Designing a minibinder against a HIT domain-containing protein

A phenylalanine stood out at the binding site, in a loop of the target with a histidine next to it. The rest of the site took in a stretch of beta strand and one face of a helix. The target was a HIT domain-containing protein from the Microgenomates group, and the binder was 73 residues long. All structures and outcomes described here were predicted by a model, and none was measured.

Target sequence: MESCVFCKIAAGSLPAEKVYEDDEMIVIPDKNPAAAIHLLFISKSHGEEFHSVDPGKLARMLGKVREKIAELKMAYRVAMNGMGATLVSNHLHIHLLEKVSADRPV

Starting binder sequence: NDDDKDKPSHNLDIIRDENGYISARFFFSKTGNPDDLFTISVTEKDDDDDGDGLLKLAFFFSEKAKKFIKMFQ

In the starting model, the binder's first strand paired with the target's backbone from Y76 to G82, while its helix lay across the target's F50, H51 and the helix that begins at P55. Each candidate was made from the working design, the best one up to that point, and compared with it.

The first candidate carried R16W, in the binder's first strand, and was expected to reduce affinity. Arginine had rested against the target's Y76 and shared a backbone hydrogen bond with it. Tryptophan kept both and also reached M74 and A75, while the binder's D13 lost touch with the target's A102, and its I15 with K99. The extra aromatic surface brought no predicted benefit, and the replacement was dropped.

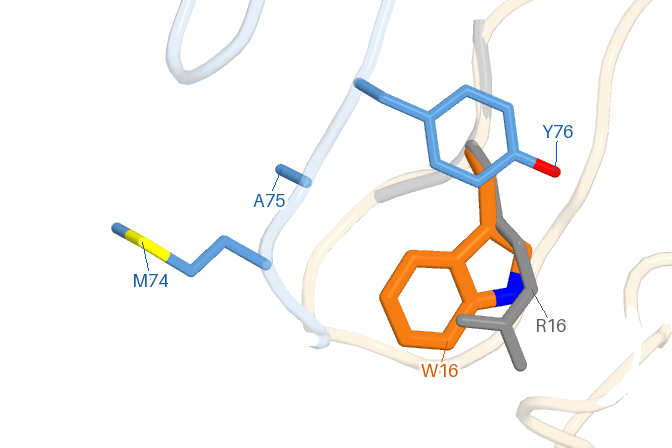
R16W beside the target's M74, A75 and Y76, with the old side chain in gray, the new one in orange and target residues in blue. Here and below, any dashes link polar atoms that lie close in one sampled model; only those that persist from model to model count as bonds in the text.

P8F and I14Y together were expected to reduce affinity sharply. Binder position 8, in the loop before the first strand, only grazed the target's M83 with either residue. In the strand, Y14 kept the backbone bond to the target's V78 and added contact with Y76, but the binder's H10 lost its backbone bond to M83. The larger rings may have disturbed the strand pairing, though their effects could not be separated.

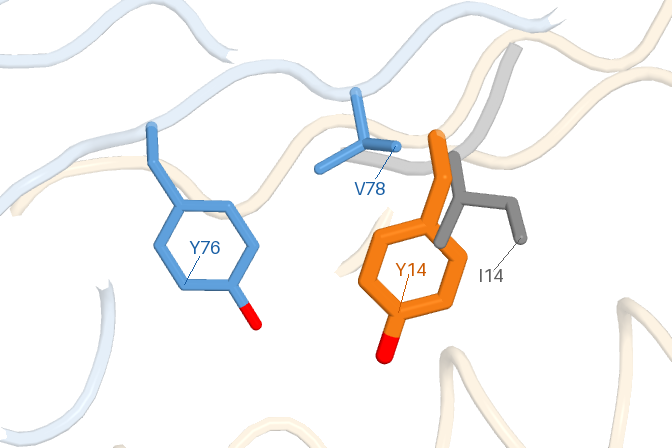
I14Y with the target's Y76 and V78.

H10Y, near the start of the binder's first strand, was expected to enhance affinity. Histidine had hydrogen bonded to the target's E49 and H51 and lain against F50, G82 and M83. Tyrosine gave up the E49 bond and the backbone bond to M83, but it settled against H51 and bonded to both its side chain and its backbone. Nearby, the binder's P8 gained a backbone bond to the target's G84, and its N11 a hydrogen bond to N81. A longer ring tipped with a hydroxyl seemed to suit this partly greasy, partly polar spot. This became the working design.

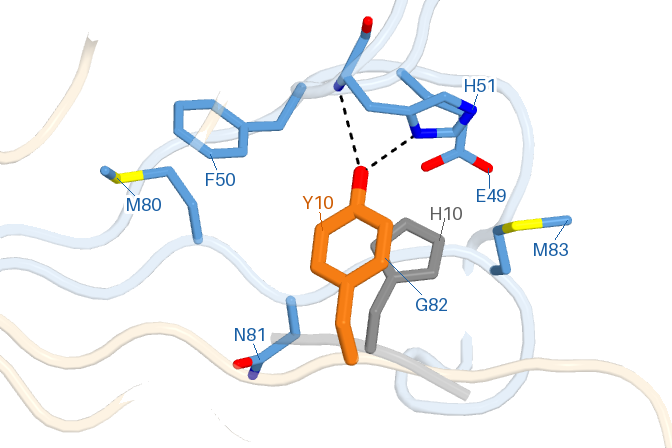
H10Y among the target's E49, F50, H51 and M80 to M83.

With D2N, predicted affinity stayed about the same. Neither residue at this position in the binder's N-terminal loop made steady contact with the target, so removing the charge had little to act on. It was not kept.

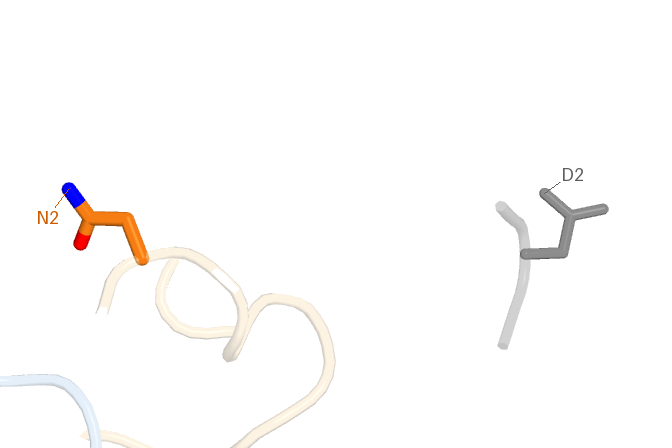
D2N, with the old binder laid onto the new pose and no target residue near enough to draw.

D3L, one step along the same loop, was also expected to leave affinity essentially unchanged. Leucine found no lasting partner on the target, just as aspartate had found none, and the working design stayed as it was.

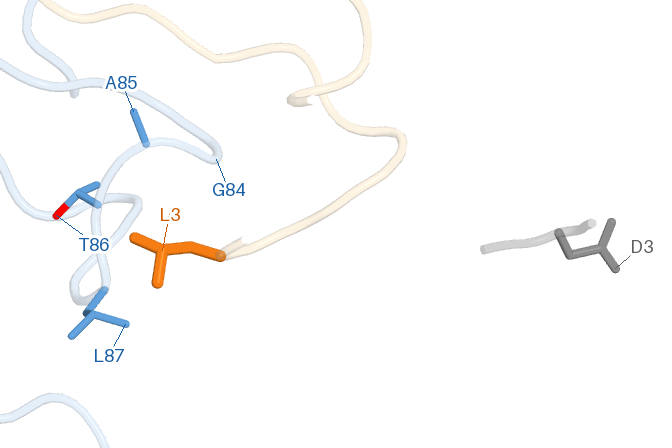
D3L and the target's G84 to L87, with the old binder laid onto the new pose.

The next candidate combined D13N with D49F, and little change in affinity was expected. In the binder's first strand, N13 turned a salt bridge with the target's R77 into a neutral hydrogen bond. In a binder loop, D49 had made no steady contact, whereas F49 lay against the target's I69, K73 and M74 and formed a backbone bond with A70. A gain and a loss might have cancelled, or both might have been small. Neither replacement was adopted.

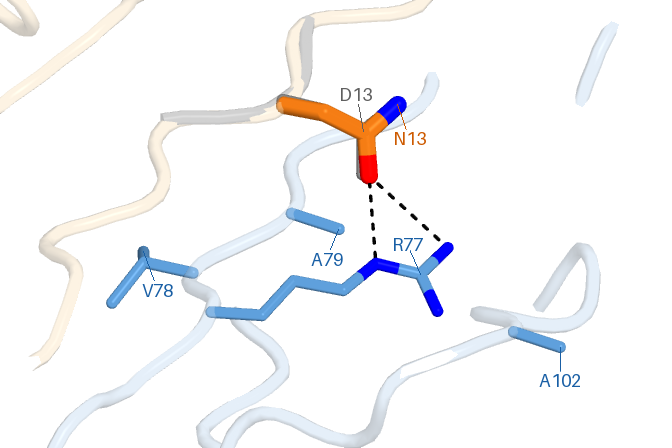
D13N with the target's R77, V78, A79 and A102.

S9G paired with I69F was expected to enhance affinity. In the binder's first strand, serine had touched the target's G84 and A85, and glycine only brushed that loop. On the binder's helix, F69 met the same target residues as isoleucine had, H51 and M83, while the binder's A65 gained contact with F50 and H51. The broad ring may have covered this patch better, or glycine may have let the strand settle, and neither was tested alone. Both joined Y10 in the working design.

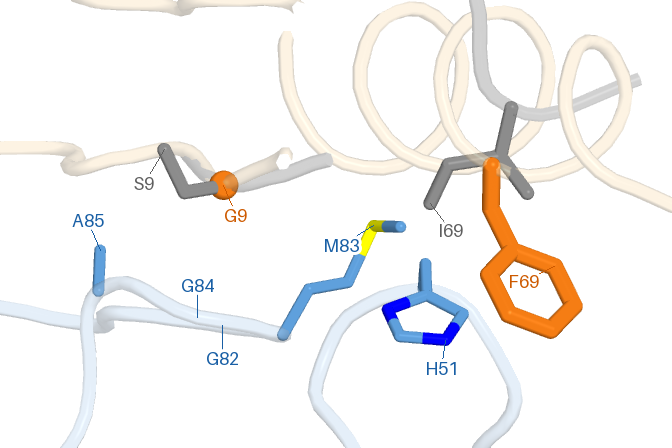
S9G and I69F with the target's H51 and G82 to A85.

No appreciable shift in affinity was predicted for N11T. In the binder's first strand, threonine stayed against the target's N81 but lost the hydrogen bond that asparagine had made to it. That bond appeared dispensable, or threonine's liking for strands made up for it. N11 was retained.

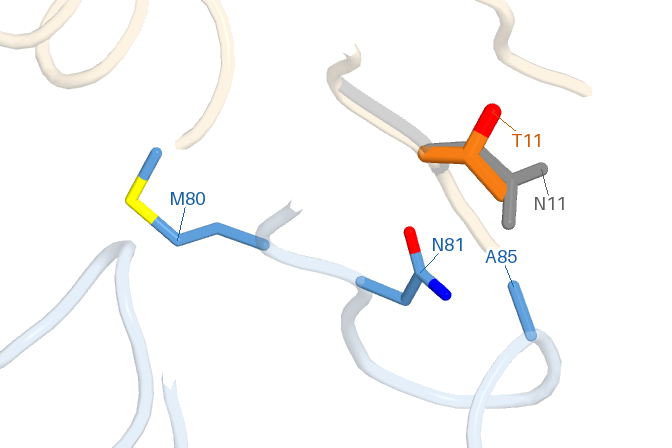
N11T with the target's M80, N81 and A85.

S62Q, on the binder's helix, was expected to hold affinity about level. Serine had simply touched the target's F50. The longer glutamine also reached L58 and hydrogen bonded to the backbone of F50 and V53. Burying an amide costs it bonds to water, which may have offset the new ones, and the replacement was set aside.

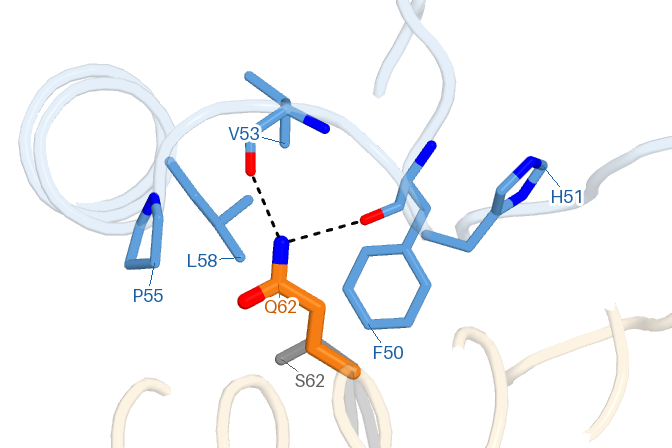
S62Q with the target's F50, H51, V53, P55 and L58.

On its own, D49F made no real difference to expected affinity. Where the binder's aspartate had lacked a steady partner, phenylalanine again met the target's I69, K73 and M74 and bonded through its backbone to A70. This patch could evidently take a ring without rewarding it, which suggested that D13N had cost little in the earlier pair. The working design was unchanged.

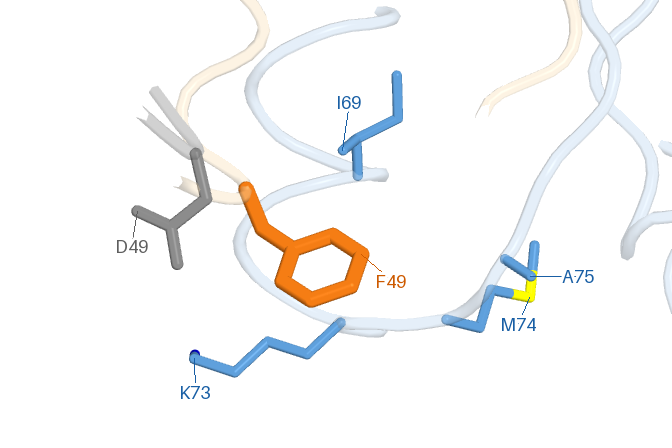
D49F with the target's I69, K73, M74 and A75.

A candidate with P8L and D13L was expected to reduce affinity greatly. The binder's L8 kept the backbone bond to the target's G84 but lost proline's contact with M83. Its L13 gave up the salt bridge to R77 and hardly engaged the target strand. Unlike asparagine, leucine could offer the arginine no side-chain hydrogen bond, and losing proline may also have loosened the loop. Either could have been responsible, and both were discarded.

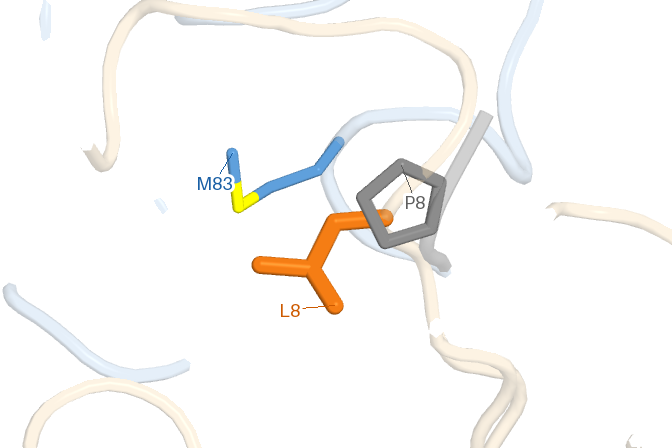
P8L with the target's M83.

Y10R with S62T was likewise expected to reduce affinity severely. The binder's Y10 and S62 had both touched the target's F50, but the model could not place this candidate reliably, so no new contacts could be read. Trading a fitted ring for a flexible, charged chain was a plausible cause, although threonine's share was unknown. Neither was kept.

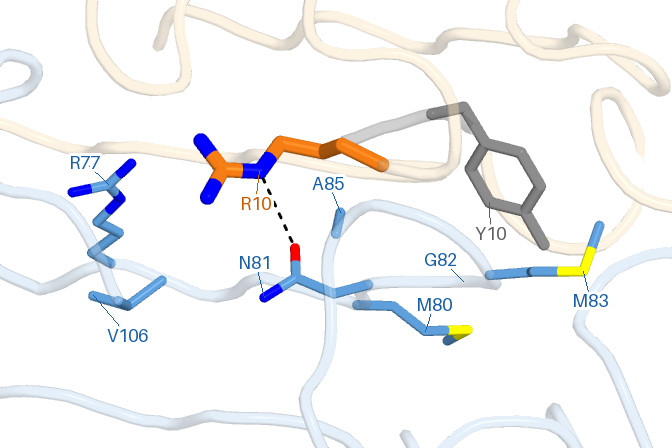
Y10R with the target's R77, M80 to M83, A85 and V106.

For Y10W alone, the expectation was a large reduction in affinity. Tryptophan still lay against the target's F50 and N81 to M83, kept the backbone bond to G82 and added M80. However, it lost all of tyrosine's interactions with H51. Aromatic bulk was apparently not enough at this binder position without a hydroxyl placed to reach that histidine. Y10 stayed.

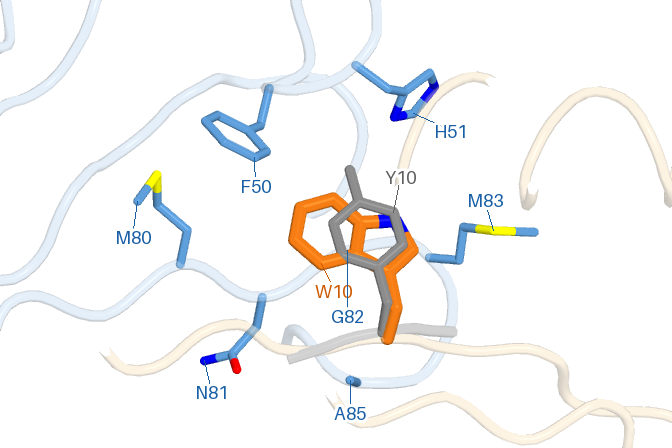
Y10W among the target's F50, H51, M80 to M83 and A85.

Combining N11T and D49F left expected affinity much where it was. As before, the binder's T11 touched the target's N81 without a hydrogen bond, and its F49 lay on I69, K73 and M74. The binder's D52 lost a salt bridge to the target's R66, while its G51 gained a backbone bond there. Two individually neutral replacements remained neutral together and were not adopted.

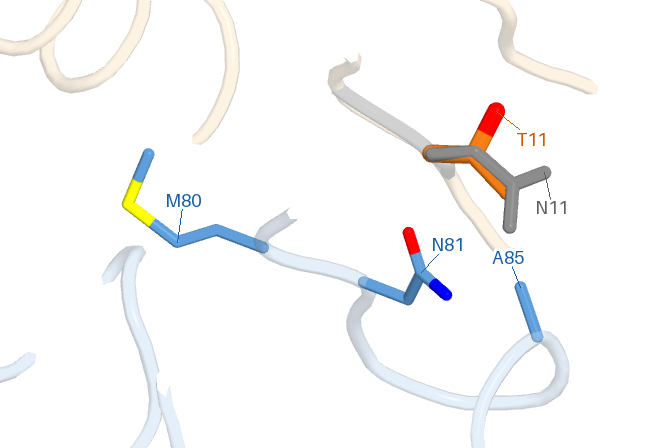
N11T with the target's M80, N81 and A85.

Y10H and F69I, which restored two starting residues, were expected to reduce affinity steeply. The binder's H10 recovered its bonds to the target's E49 and M83 but no longer engaged H51, and its I69 kept H51 while losing M83. The binder's P8 and N11 also lost their bonds to the target's G84 and N81. The result agreed with the earlier advantage of tyrosine and showed that G9 could not sustain the gains alone, but it did not isolate F69. The working design stood.

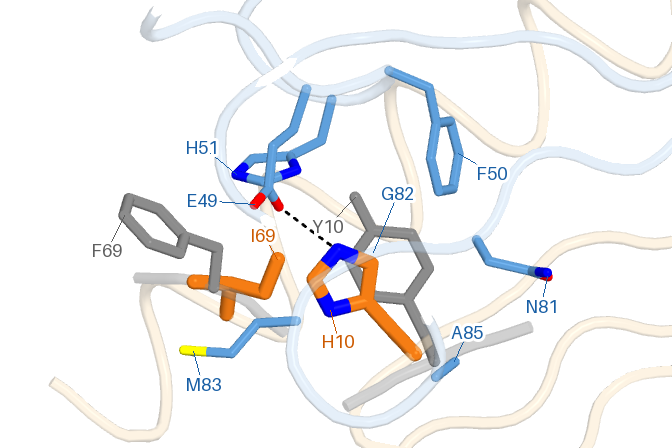
Y10H and F69I with the target's E49, F50, H51, N81 to M83 and A85.

S62N was expected to have a negligible effect on affinity. From the binder's helix, asparagine kept serine's contact with the target's F50, added a hydrogen bond to its backbone and reached L58. As with glutamine, the extra polar contact earned no predicted gain, and serine remained.

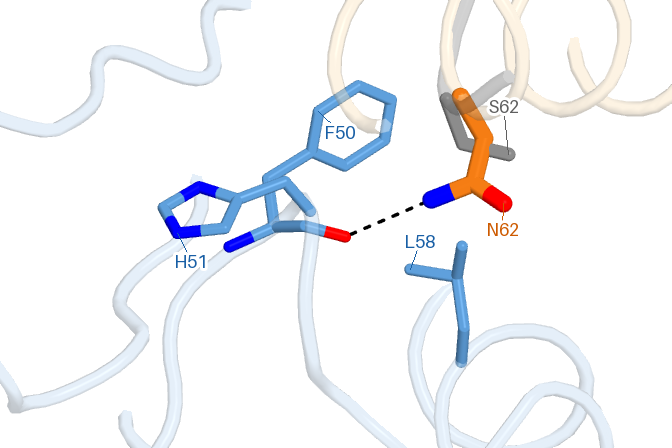
S62N with the target's F50, H51 and L58.

A drastic reduction in affinity was expected from L12D with L55P, and no reliable bound arrangement emerged. In the binder's strand, L12 had nestled against the target's F50 and M80 and shared a backbone bond with M80. In the binder's helix, L55 had met the target's L62 and R66. A charge in a hydrophobic spot and a proline in a helix could each have been disruptive, so the loss could not be assigned to one. Both leucines were kept.

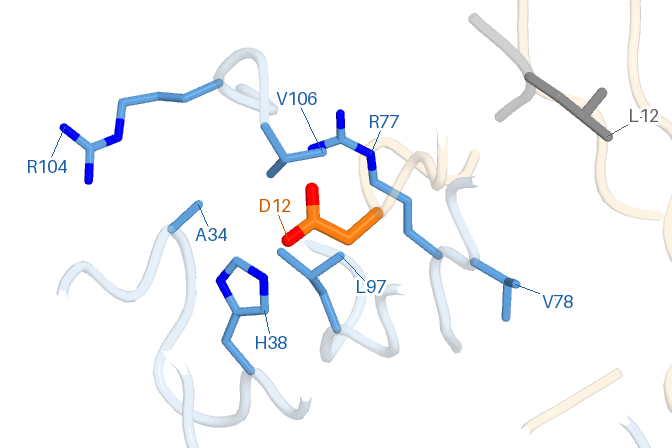
L12D, with the variant laid onto the earlier design's pose, and the target's A34, H38, R77, V78, L97, R104 and V106.

Predicted affinity was about the same after D50G. This binder loop residue bonded to the target's R66 through its backbone, which glycine did just as aspartate had. The side chain seemed to add little, and the replacement was not carried forward.

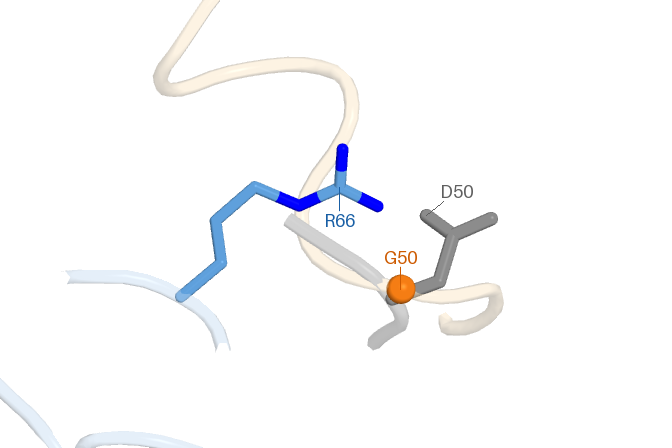
D50G with the target's R66.

R16S was expected to reduce affinity by a wide margin. The binder's serine preserved the backbone bond and contact with the target's Y76, and even added hydrogen bonds to the Y76 backbone and to K99. Elsewhere, the binder's D17 lost contact with the target's K99, its E18 with A75, and its Y10 no longer lay against H51. The local contacts did not explain so large a loss, but arginine had now outperformed both a larger and a smaller residue, and it was retained.

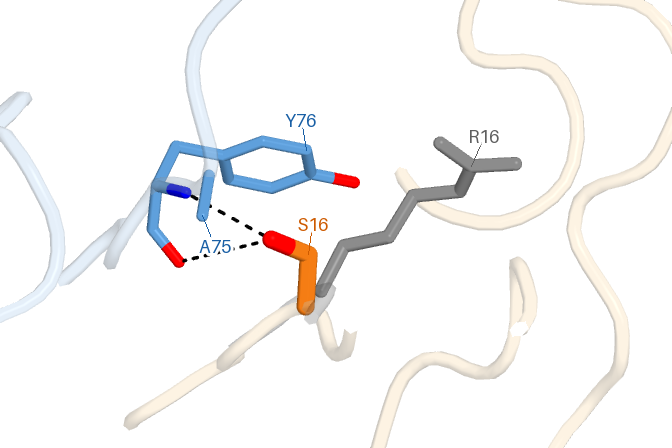
R16S with the target's A75 and Y76.

The best design overall carried S9G, H10Y and I69F. It was expected to enhance affinity over the starting binder, and its interface was modelled with confidence.

Final binder sequence: NDDDKDKPGYNLDIIRDENGYISARFFFSKTGNPDDLFTISVTEKDDDDDGDGLLKLAFFFSEKAKKFFKMFQ

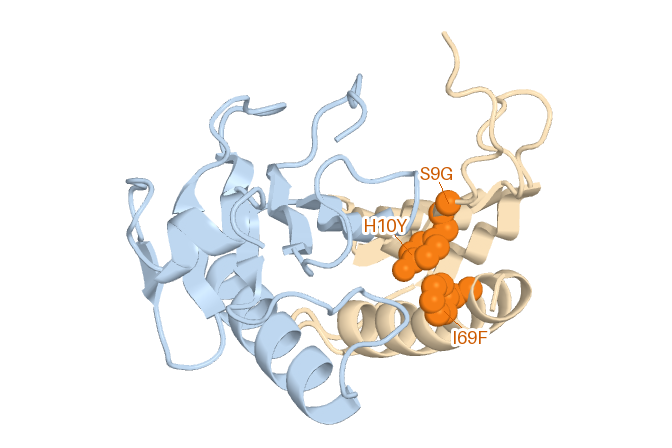
The final complex, with the target in pale blue, the binder in pale orange and the side chains that differ from the start as orange spheres.

The predictions favored a binder that paired a strand with the target's backbone, through binder positions 10, 12, 14 and 16, and surrounded the target's F50, H51 and M83 with well-fitted side chains. The clearest preference was for tyrosine at binder position 10, with its ring against F50 and hydrogen bonds to H51. Phenylalanine at binder position 69, over the target's H51 and M83, was favored together with glycine at 9. Arginine was preferred at binder position 16, and a polar partner for the target's R77 at 13 was compatible with good predicted affinity. The binder's L12, L54, L55 and F59 supplied hydrophobic contact, though none was tested alone.

The predictions argued against tryptophan or histidine at binder position 10 and against tryptophan or serine at 16. They also disfavored the pairs that removed the binder's P8, that put arginine at 10, or that put aspartate at 12 and proline at 55, with the blame within each pair unresolved. The replacements tried at binder positions 2, 3, 11, 49, 50 and 62 were tolerated without benefit, even when they added contacts. In these models, the target rewarded a close fit around F50 and H51 more than a larger footprint.